User: The target is the TfoX N-terminal domain-containing protein.

Target sequence: MTTDAPTPRDALAGRVLELMAPWQNVRELRMFGGQSFMVDERLAVAVRRNGDLLVHTDPAAYNELIRRGGEPANMGSDRPMGTRWLTVPFHRLQDEEELAYWIKVGVDSRNV

Starting minibinder sequence: MTWLVERLIKYLEKKGELFYADEIVLAGQAMSEAHPERVDRLKKMKNSAKKKKLDPKIIKMLKQLIPEFKQYVKEERAKQ

The predicted pose of the binder on its target:
């Protein structure tokens, strides 16, 4: 009964999987409390335990993606992990088109 | 501690060990969640890297990272 409502992580992970149907070679991997989505064996996006989305980025686009609503991906509370990774807060991911946009950012940035 | 993670990721990528680099990214992201079982994943990573005979510097950096990760988890839990 207590599992009737999925956690924010599990709910978002289900939506991510559905939206990734256009891509081939997608593989899920549960690791470190999150749900990771690999494309061609490279991490494209990961749903964090709290429902935020970790997204791989092209460093050349990083500042623009921050302005669009991405946040620096941090190790711990305040230690940035550089310009190849962003976190998108859960509250920005309710719209399916917005979620699809960020997934595509993660997938396409692995080609650069 | 942050510089160690960043250095390890960059070094793994330089050596072509891309899956390990992605795993370290995920480990760094998980540090704020303060779950001790995540240390076990880092230990498995180290053992796998030793079995594959990766560059000894990678093994050394993984060995250094594990206790720092444990200490950080303890500190984050103390803030709760």
């Amino acid at each position: 009964m207590t599992t009737d409502a999925p956690t924010p992580r599990d709910a978002l992970a289900g939506r991510v999987l559905e939206l990734m149907a256009p891509w081939q070679n997608v593989r899920e991997l549960r690791m470190f409390g999150g749900q990771s989505f690999m494309v061609d064996e490279r991490l494209a996006v990961a749903v964090r335990r709290n429902g935020d989305l970790l997204v791989h980025t092209d460093p050349a686009a990083y500042n623009e993606l921050i302005r669009r609503g991405g946040e620096p991906a941090n190790m711990g509370s305040d230690r940035p992990m550089g310009t190849r990774w962003l976190t998108v807060p859960f509250h920005r991911l309710q719209d399916e088109e917005e979620l699809a946009y960020w997934i595509k950012v993660g997938v396409d940035s692995r080609n650069v | 501690m942050t510089w160690l993670v960043e250095r390890l990721i960059k070094y793994l990528e330089k050596k072509g060990e891309l899956f390990y680099a992605d795993e370290i990214v995920l480990a760094g992201q998980a540090m704020s969640e303060a779950h001790p079982e995540r240390v076990d994943r880092l230990k498995k990573m180290k053992n796998s890297a030793k079995k594959k005979k990766l560059d000894p510097k990678i093994i050394k950096m993984l060995k250094q990272l594990i206790p720092e990760f444990k200490q950080y988890v303890k500190e984050e839990r103390a803030k709760q």

Model: All structures and binding effects here are computed predictions, not measurements.

User: What would you expect from p.Glu6Phe in the binder?

Model: Expect roughly unchanged binding. In helix 1, Glu6 only grazes the target's Pro80, Met81 and Gly82, while Phe6 rests against target Met75 and Met81. The added hydrophobic contact brings no evident benefit, so the starting design remains the baseline.

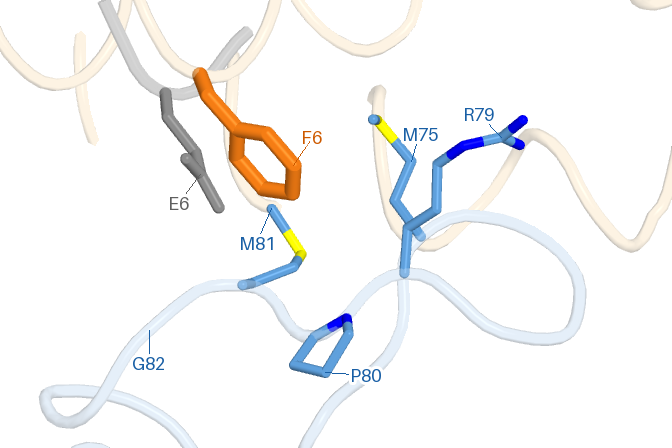
The p.Glu6Phe change near target Met75 and Met81, with the old side chain gray, the new one orange and target residues blue. These views use one predicted model apiece and draw its polar contacts as dashes; the discussion ignores those that don't recur across predictions.

User: Give me a call on p.Glu23Arg with p.Arg38Tyr: keep, cut, or indifferent?

Model: Keep; predicted binding improves, and this becomes the baseline. In helix 3, Arg38 sits near the target's Arg49, another positive charge. Tyr38 hydrogen-bonds to that arginine, preserves the bond to the backbone of target Phe32 and also contacts Gly33. In helix 2, Arg23 touches target Met31 as Glu23 does and adds Leu29, though it approaches the target's Arg27. Relieving repulsion at position 38 may explain the gain, but neither change is tried alone.

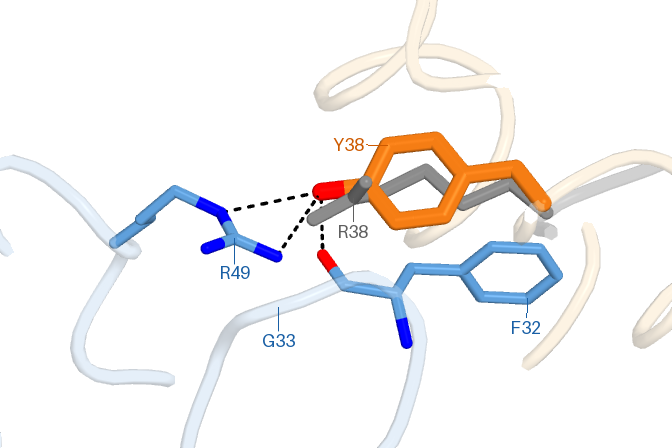
The p.Arg38Tyr change beside target Phe32, Gly33 and Arg49.

User: Would p.Val25Ser disrupt binding to the target?

Model: Yes, predicted binding is severely disrupted. Val25, in helix 2, nestles against the target's Met81 and Trp85, and the serine design cannot be placed reliably. A small polar side chain probably suits that hydrophobic patch poorly.

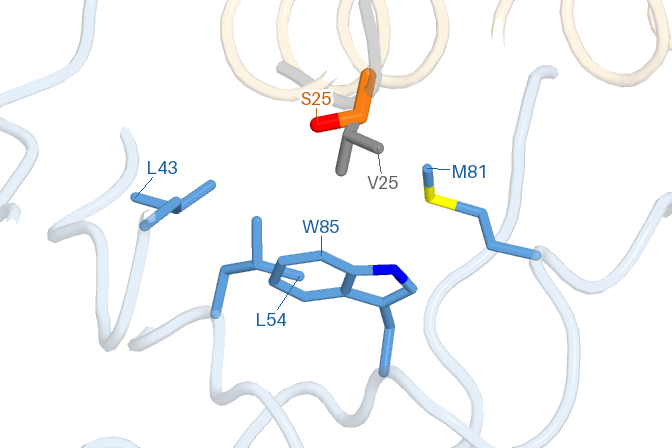
The p.Val25Ser change, overlaid on the baseline pose, near target Met81 and Trp85.

User: What does p.Leu26His with p.Arg41Phe do to affinity?

Model: It reduces predicted affinity. Leu26 in helix 2 contacts target Leu43, whereas His26 hydrogen-bonds to the target's Ser36 and Met31 backbone. In helix 3, Phe41 lies against target Met31 and Phe32 just as Arg41 does. Trading a hydrophobic contact for polar ones may be costly, though either change could be responsible.

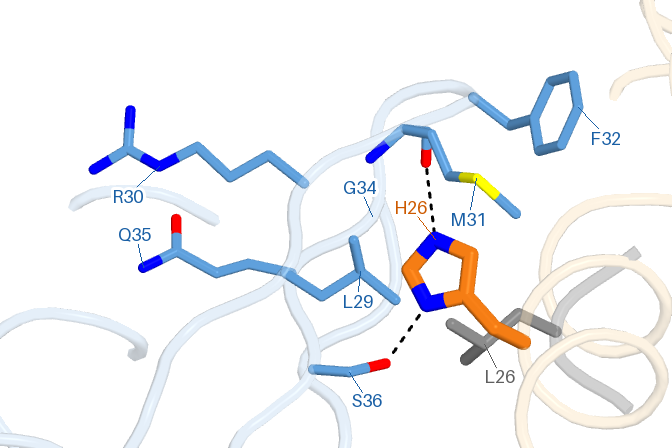
The p.Leu26His change among target Met31, Gln35 and Ser36.

User: What would you expect if p.Val25Leu were applied?

Model: Expect much weaker binding. Valine's fit against target Met81 and Trp85 gives way to a design with no dependable binding arrangement. Leucine is also hydrophobic, so shape seems to matter at this helix 2 position as well.

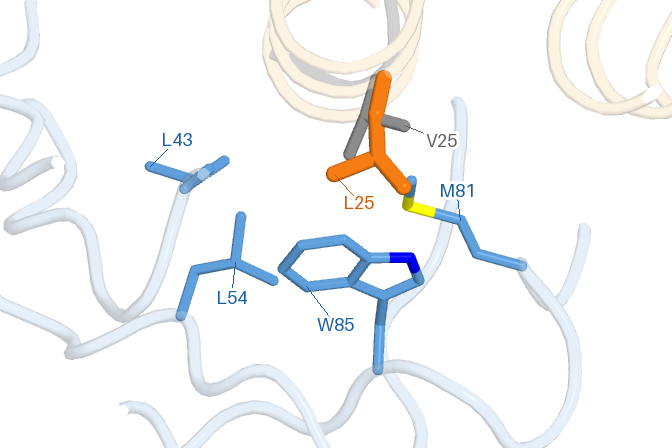
The p.Val25Leu change with target Leu43, Leu54, Met81 and Trp85.

User: Keep, cut, or indifferent on p.His35Asp?

Model: Keep; modelled binding improves, making this the baseline. His35, in the loop after helix 2, simply leans on target Arg49, while Asp35 forms a salt bridge with it. The complementary charge is the likely benefit. Elsewhere, the binder's Asp22 switches its salt bridge from target Arg110 to Arg42.

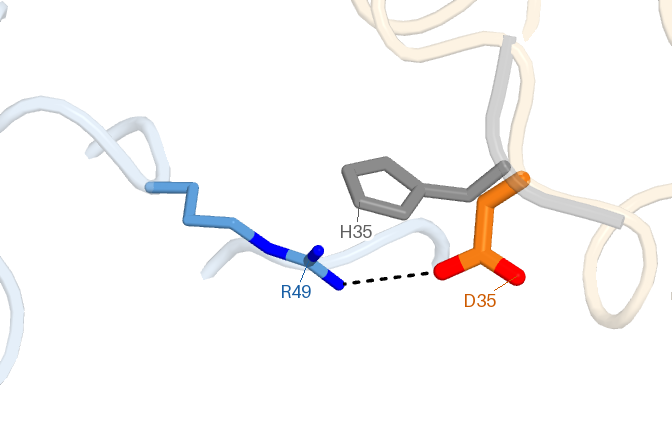
The p.His35Asp change next to target Arg49.

User: Would p.Leu18Lys disrupt binding?

Model: Yes, the predicted loss is large. Both Leu18 and Lys18, in helix 2, lie against target Arg42, but lysine brings a positive charge close to it, which probably causes repulsion. The binder's Glu6 also loses a salt bridge to target Arg79.

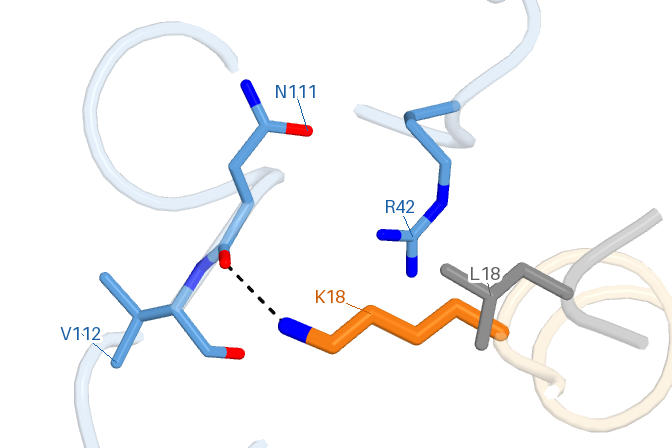
The p.Leu18Lys change near target Arg42, Asn111 and Val112.

User: What does p.Glu33Val do to affinity?

Model: It sharply reduces predicted affinity. Glu33 in helix 2 lies along target Arg49 and forms a salt bridge with it. Valine cannot supply that charge, which may be why no convincing complex emerges.

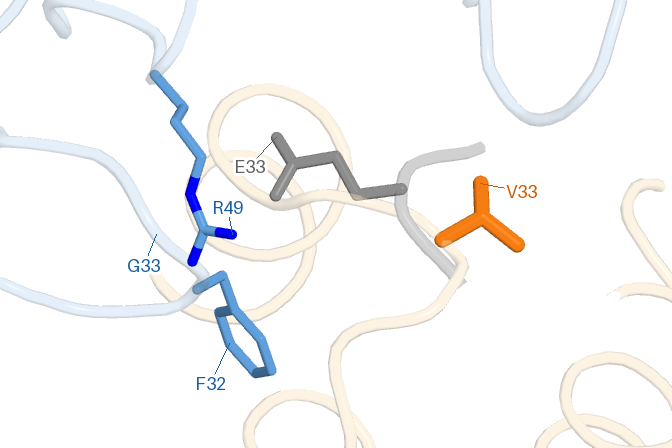
The p.Glu33Val change, overlaid on the baseline pose, near target Phe32 and Arg49.

User: What would you expect from p.Val25Tyr together with p.Gly28Thr?

Model: Expect weaker binding. Both sit in helix 2. Tyr25 retains valine's contacts with target Met81 and Trp85 and hydrogen-bonds to the Ala73 backbone. Thr28 presses on target Met75 and Met81, which glycine only brushes. However, binder Asp22 and Gln29 lose their hydrogen bonds to the target's Leu43 backbone and Arg48, respectively, suggesting that the combined bulk shifts the helix.

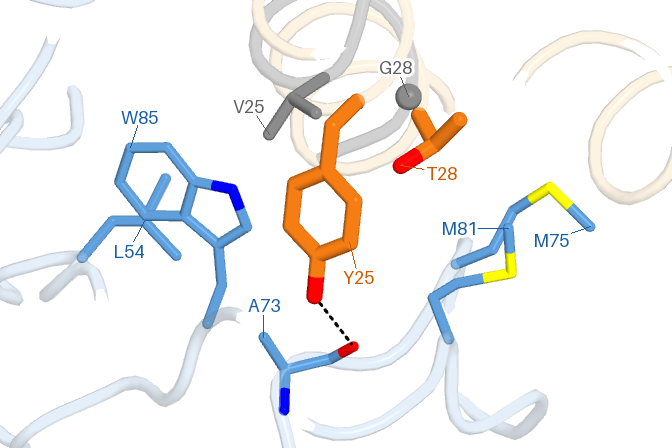
The p.Val25Tyr and p.Gly28Thr changes with target Ala73, Met75, Met81 and Trp85.

User: What is your call on p.Glu13Pro?

Model: Cut; predicted binding is far worse. Glu13 has no consistent target contact in the baseline, so lost contacts do not explain why the proline design has no reliable placement. Proline lacks a backbone amide hydrogen and may distort helix 1.

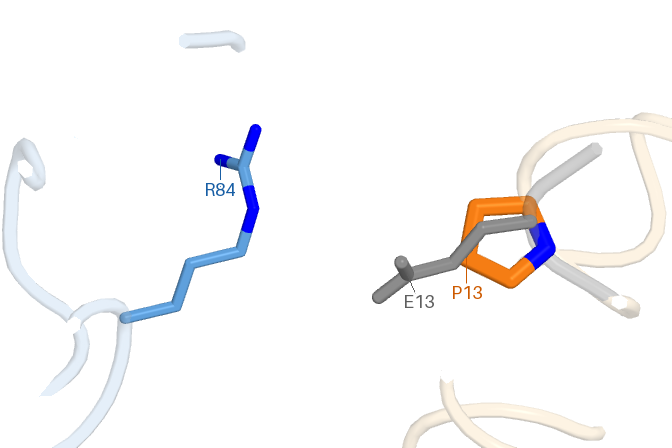
The p.Glu13Pro change, overlaid on the baseline pose, near target Arg84.

User: Would p.Glu13Arg disrupt binding?

Model: Yes, computed binding falls steeply. Unlike the glutamate, Arg13 reaches the backbone of target Val112 with a hydrogen bond, but it also comes close to the target's Arg42 and Arg84. Repulsion plausibly outweighs the new bond.

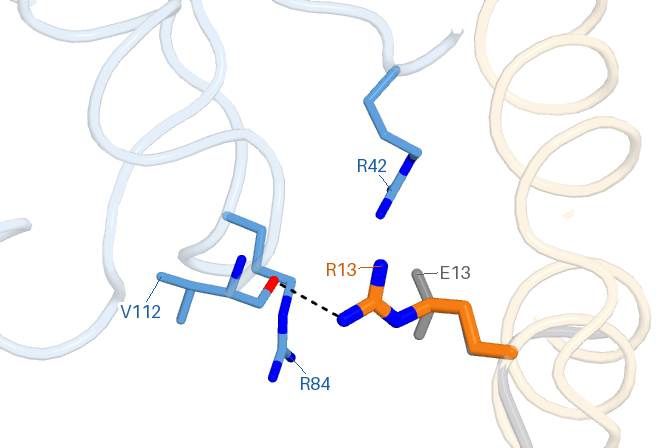
The p.Glu13Arg change with target Arg42, Arg84 and Val112.

User: How does p.Arg41Val affect affinity?

Model: It lowers predicted affinity. Either side chain on helix 3 touches target Met31 and Phe32, so the local contacts offer no clear reason. Farther away, contacts rearrange, with binder Thr2 leaving target Met75 and Arg79, and binder Glu6 losing its salt bridge to that arginine.

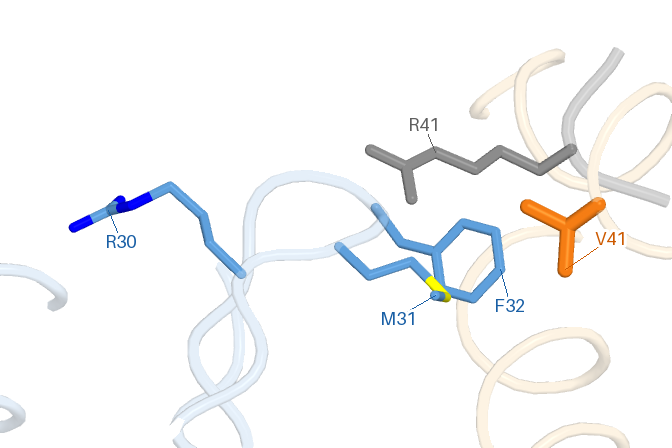
The p.Arg41Val change beside target Arg30, Met31 and Phe32.

User: What would you expect from p.Gly28Phe plus p.Tyr38Met?

Model: Expect much weaker binding. Phe28 in helix 2 makes fuller contact with target Met75 than glycine does. Met38 in helix 3 still touches target Phe32, but lacks tyrosine's hydrogen bonds to Arg49 and to the Phe32 and Gly33 backbone. Those missing bonds and crowding at position 28 could both contribute.

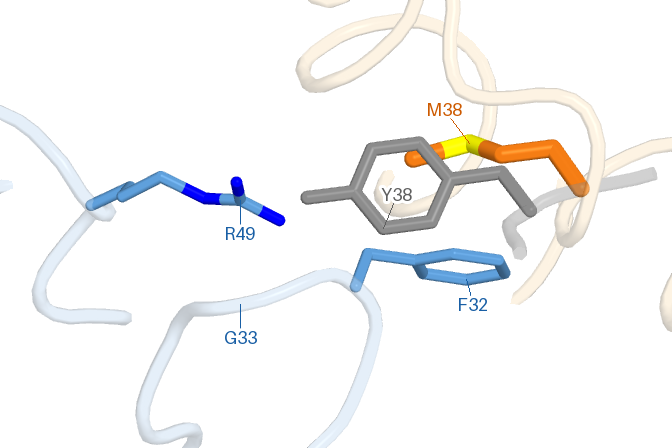
The p.Tyr38Met change beside target Phe32, Gly33 and Arg49.

User: Give me a call on p.Leu26Tyr.

Model: Cut; modelled binding worsens greatly. Leu26 sets helix 2 against target Leu43, while the tyrosine design finds no trustworthy position on the target. Together with the histidine design, this suggests that the site prefers an aliphatic side chain to a polar ring.

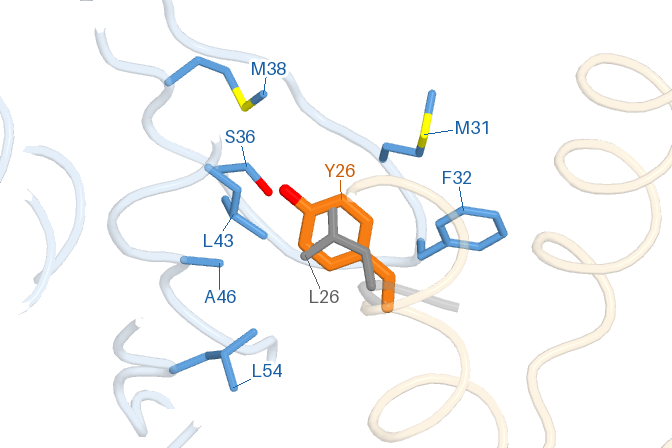
The p.Leu26Tyr change, overlaid on the baseline pose, among target Phe32, Met38 and Leu43.

User: Would p.Asp22Leu with p.Ala27Tyr disrupt binding?

Model: Yes, severe disruption is predicted, and the bound arrangement becomes uncertain. In helix 2, Asp22 pairs with target Arg42 and hydrogen-bonds to the Leu43 backbone, while binder Ala27 sits against target Phe32. Leucine removes the charge and tyrosine may crowd Phe32, but their effects cannot be separated.

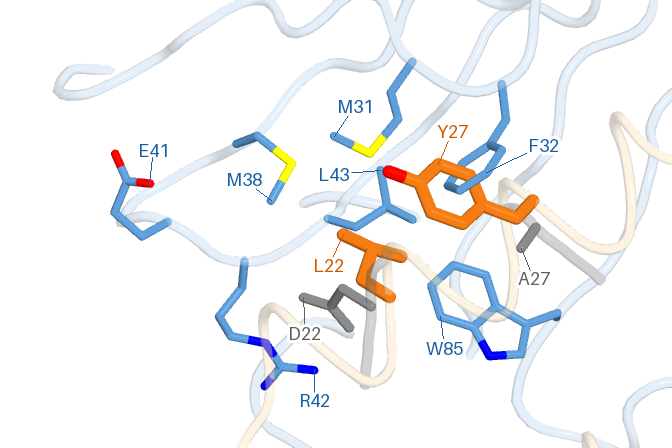
The p.Asp22Leu and p.Ala27Tyr changes, overlaid on the baseline pose, near target Phe32, Arg42 and Leu43.

User: What does p.Leu18Asp do to affinity?

Model: It raises predicted affinity, and this design becomes the baseline. Asp18 in helix 2 keeps leucine's contact with target Arg42 and adds a salt bridge to Arg110. Binder Asp22 moves its bridge from Arg42 to Arg110, and binder Glu13 gains one with target Arg84. Given lysine's opposite effect here, this basic patch appears to favor negative charge.

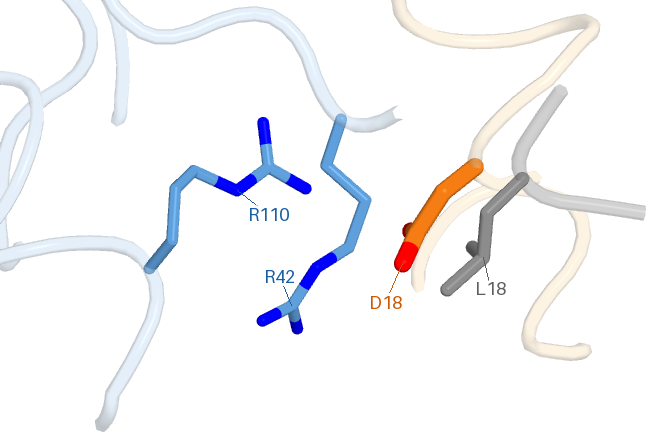
The p.Leu18Asp change with target Arg42 and Arg110.

User: What would you expect from p.Glu6Asp with p.Arg41Pro?

Model: Expect weaker binding, probably, though the call is uncertain. In helix 1, Asp6 trades glutamate's contacts with target Met81 and Gly82 for Met75 and a salt bridge to Arg79. Pro41 keeps arginine's contact with target Phe32 but loses Met31. Proline may strain helix 3, although this pair does not isolate it.

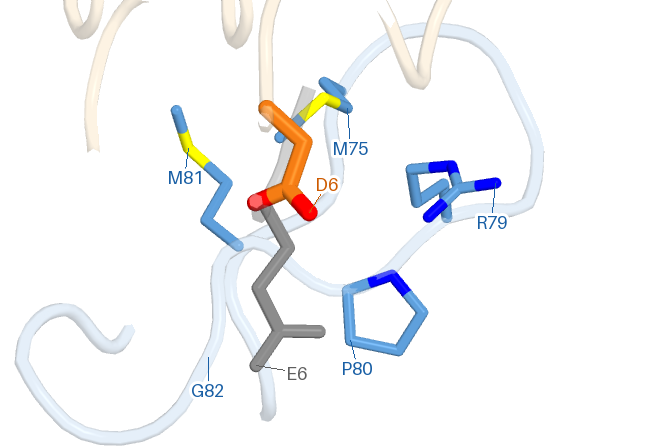
The p.Glu6Asp change near target Met75, Arg79 and Met81.

User: Keep, cut, or indifferent on p.Gly28Met?

Model: Cut; predicted binding worsens. Gly28 only skims the target's loop, whereas Met28 lies against its Met75 and Met81 and makes a backbone hydrogen bond with Gly76. These added contacts do not explain the loss. Every design with a larger residue here fares worse, so helix 2 may need clearance from that loop.

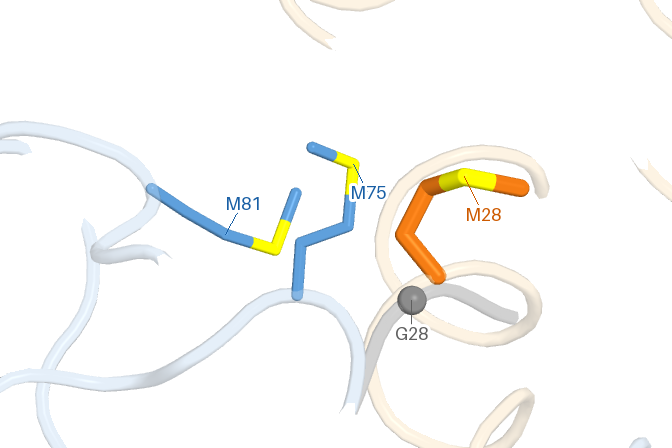
The p.Gly28Met change beside target Met75 and Met81.

User: Would p.Arg41Asp with p.Met45Ile disrupt binding?

Model: No, predicted binding looks undisturbed, and the baseline stays. In helix 3, Asp41 keeps arginine's contacts with target Met31 and Phe32 and adds a hydrogen bond to the Phe32 backbone. Ile45 touches both, where Met45 reaches only Phe32. Binder Glu13 loses its bridge to target Arg84, so gains and losses may cancel.

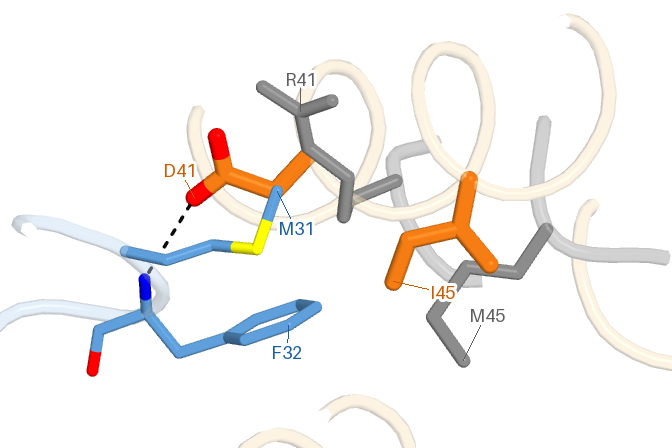
The p.Arg41Asp and p.Met45Ile changes beside target Met31 and Phe32.

User: Which design is best overall?

Model: The one carrying p.Leu18Asp, p.Glu23Arg, p.His35Asp and p.Arg38Tyr. It is predicted to bind far better than the start, with a confidently modelled interface.

Its sequence: MTWLVERLIKYLEKKGEDFYADRIVLAGQAMSEADPEYVDRLKKMKNSAKKKKLDPKIIKMLKQLIPEFKQYVKEERAKQ

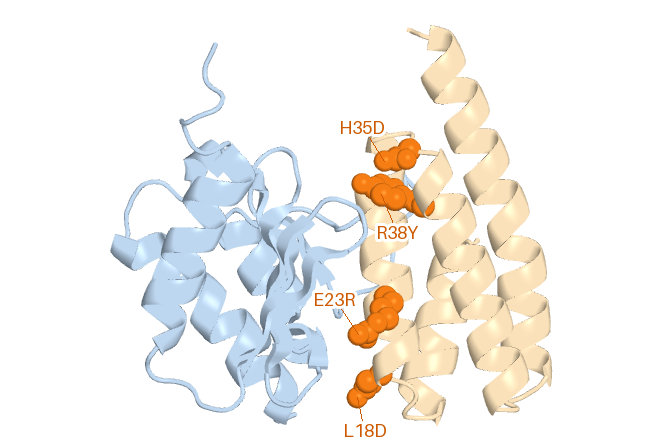
The final complex, with the target pale blue, the binder pale orange and side chains that differ from the start as orange spheres.

User: What does this target want from a binder?

Model: The predictions favor a closely fitted hydrophobic center on helix 2, flanked by acidic residues. Binder Val25 meets target Leu54 and Trp85, and binder Leu26 meets target Phe32 and Leu43. The binder's Ala27, Ala30, Arg41 and Met45 also gather around that phenylalanine.

Around this center, the target's arginines favor acids and hydrogen-bonding partners. Binder Asp18 and Asp22 pair with target Arg110, Glu13 with target Arg84, and Gln29 with target Arg48. Binder Glu33 and Tyr38 engage target Arg49. Aspartate is also favored at binder position 35, although its bridge to Arg49 is not evident in the final model.

The predictions argue against positive charge at binder positions 13 and 18, proline at 13 and perhaps 41, removing the acid at 33, polar rings at 26, and enlarging Gly28. At 25, even leucine is a poor substitute for valine. Positions 6, 41 and 45 tolerate some changes, but extra contact alone does not reliably improve predicted binding.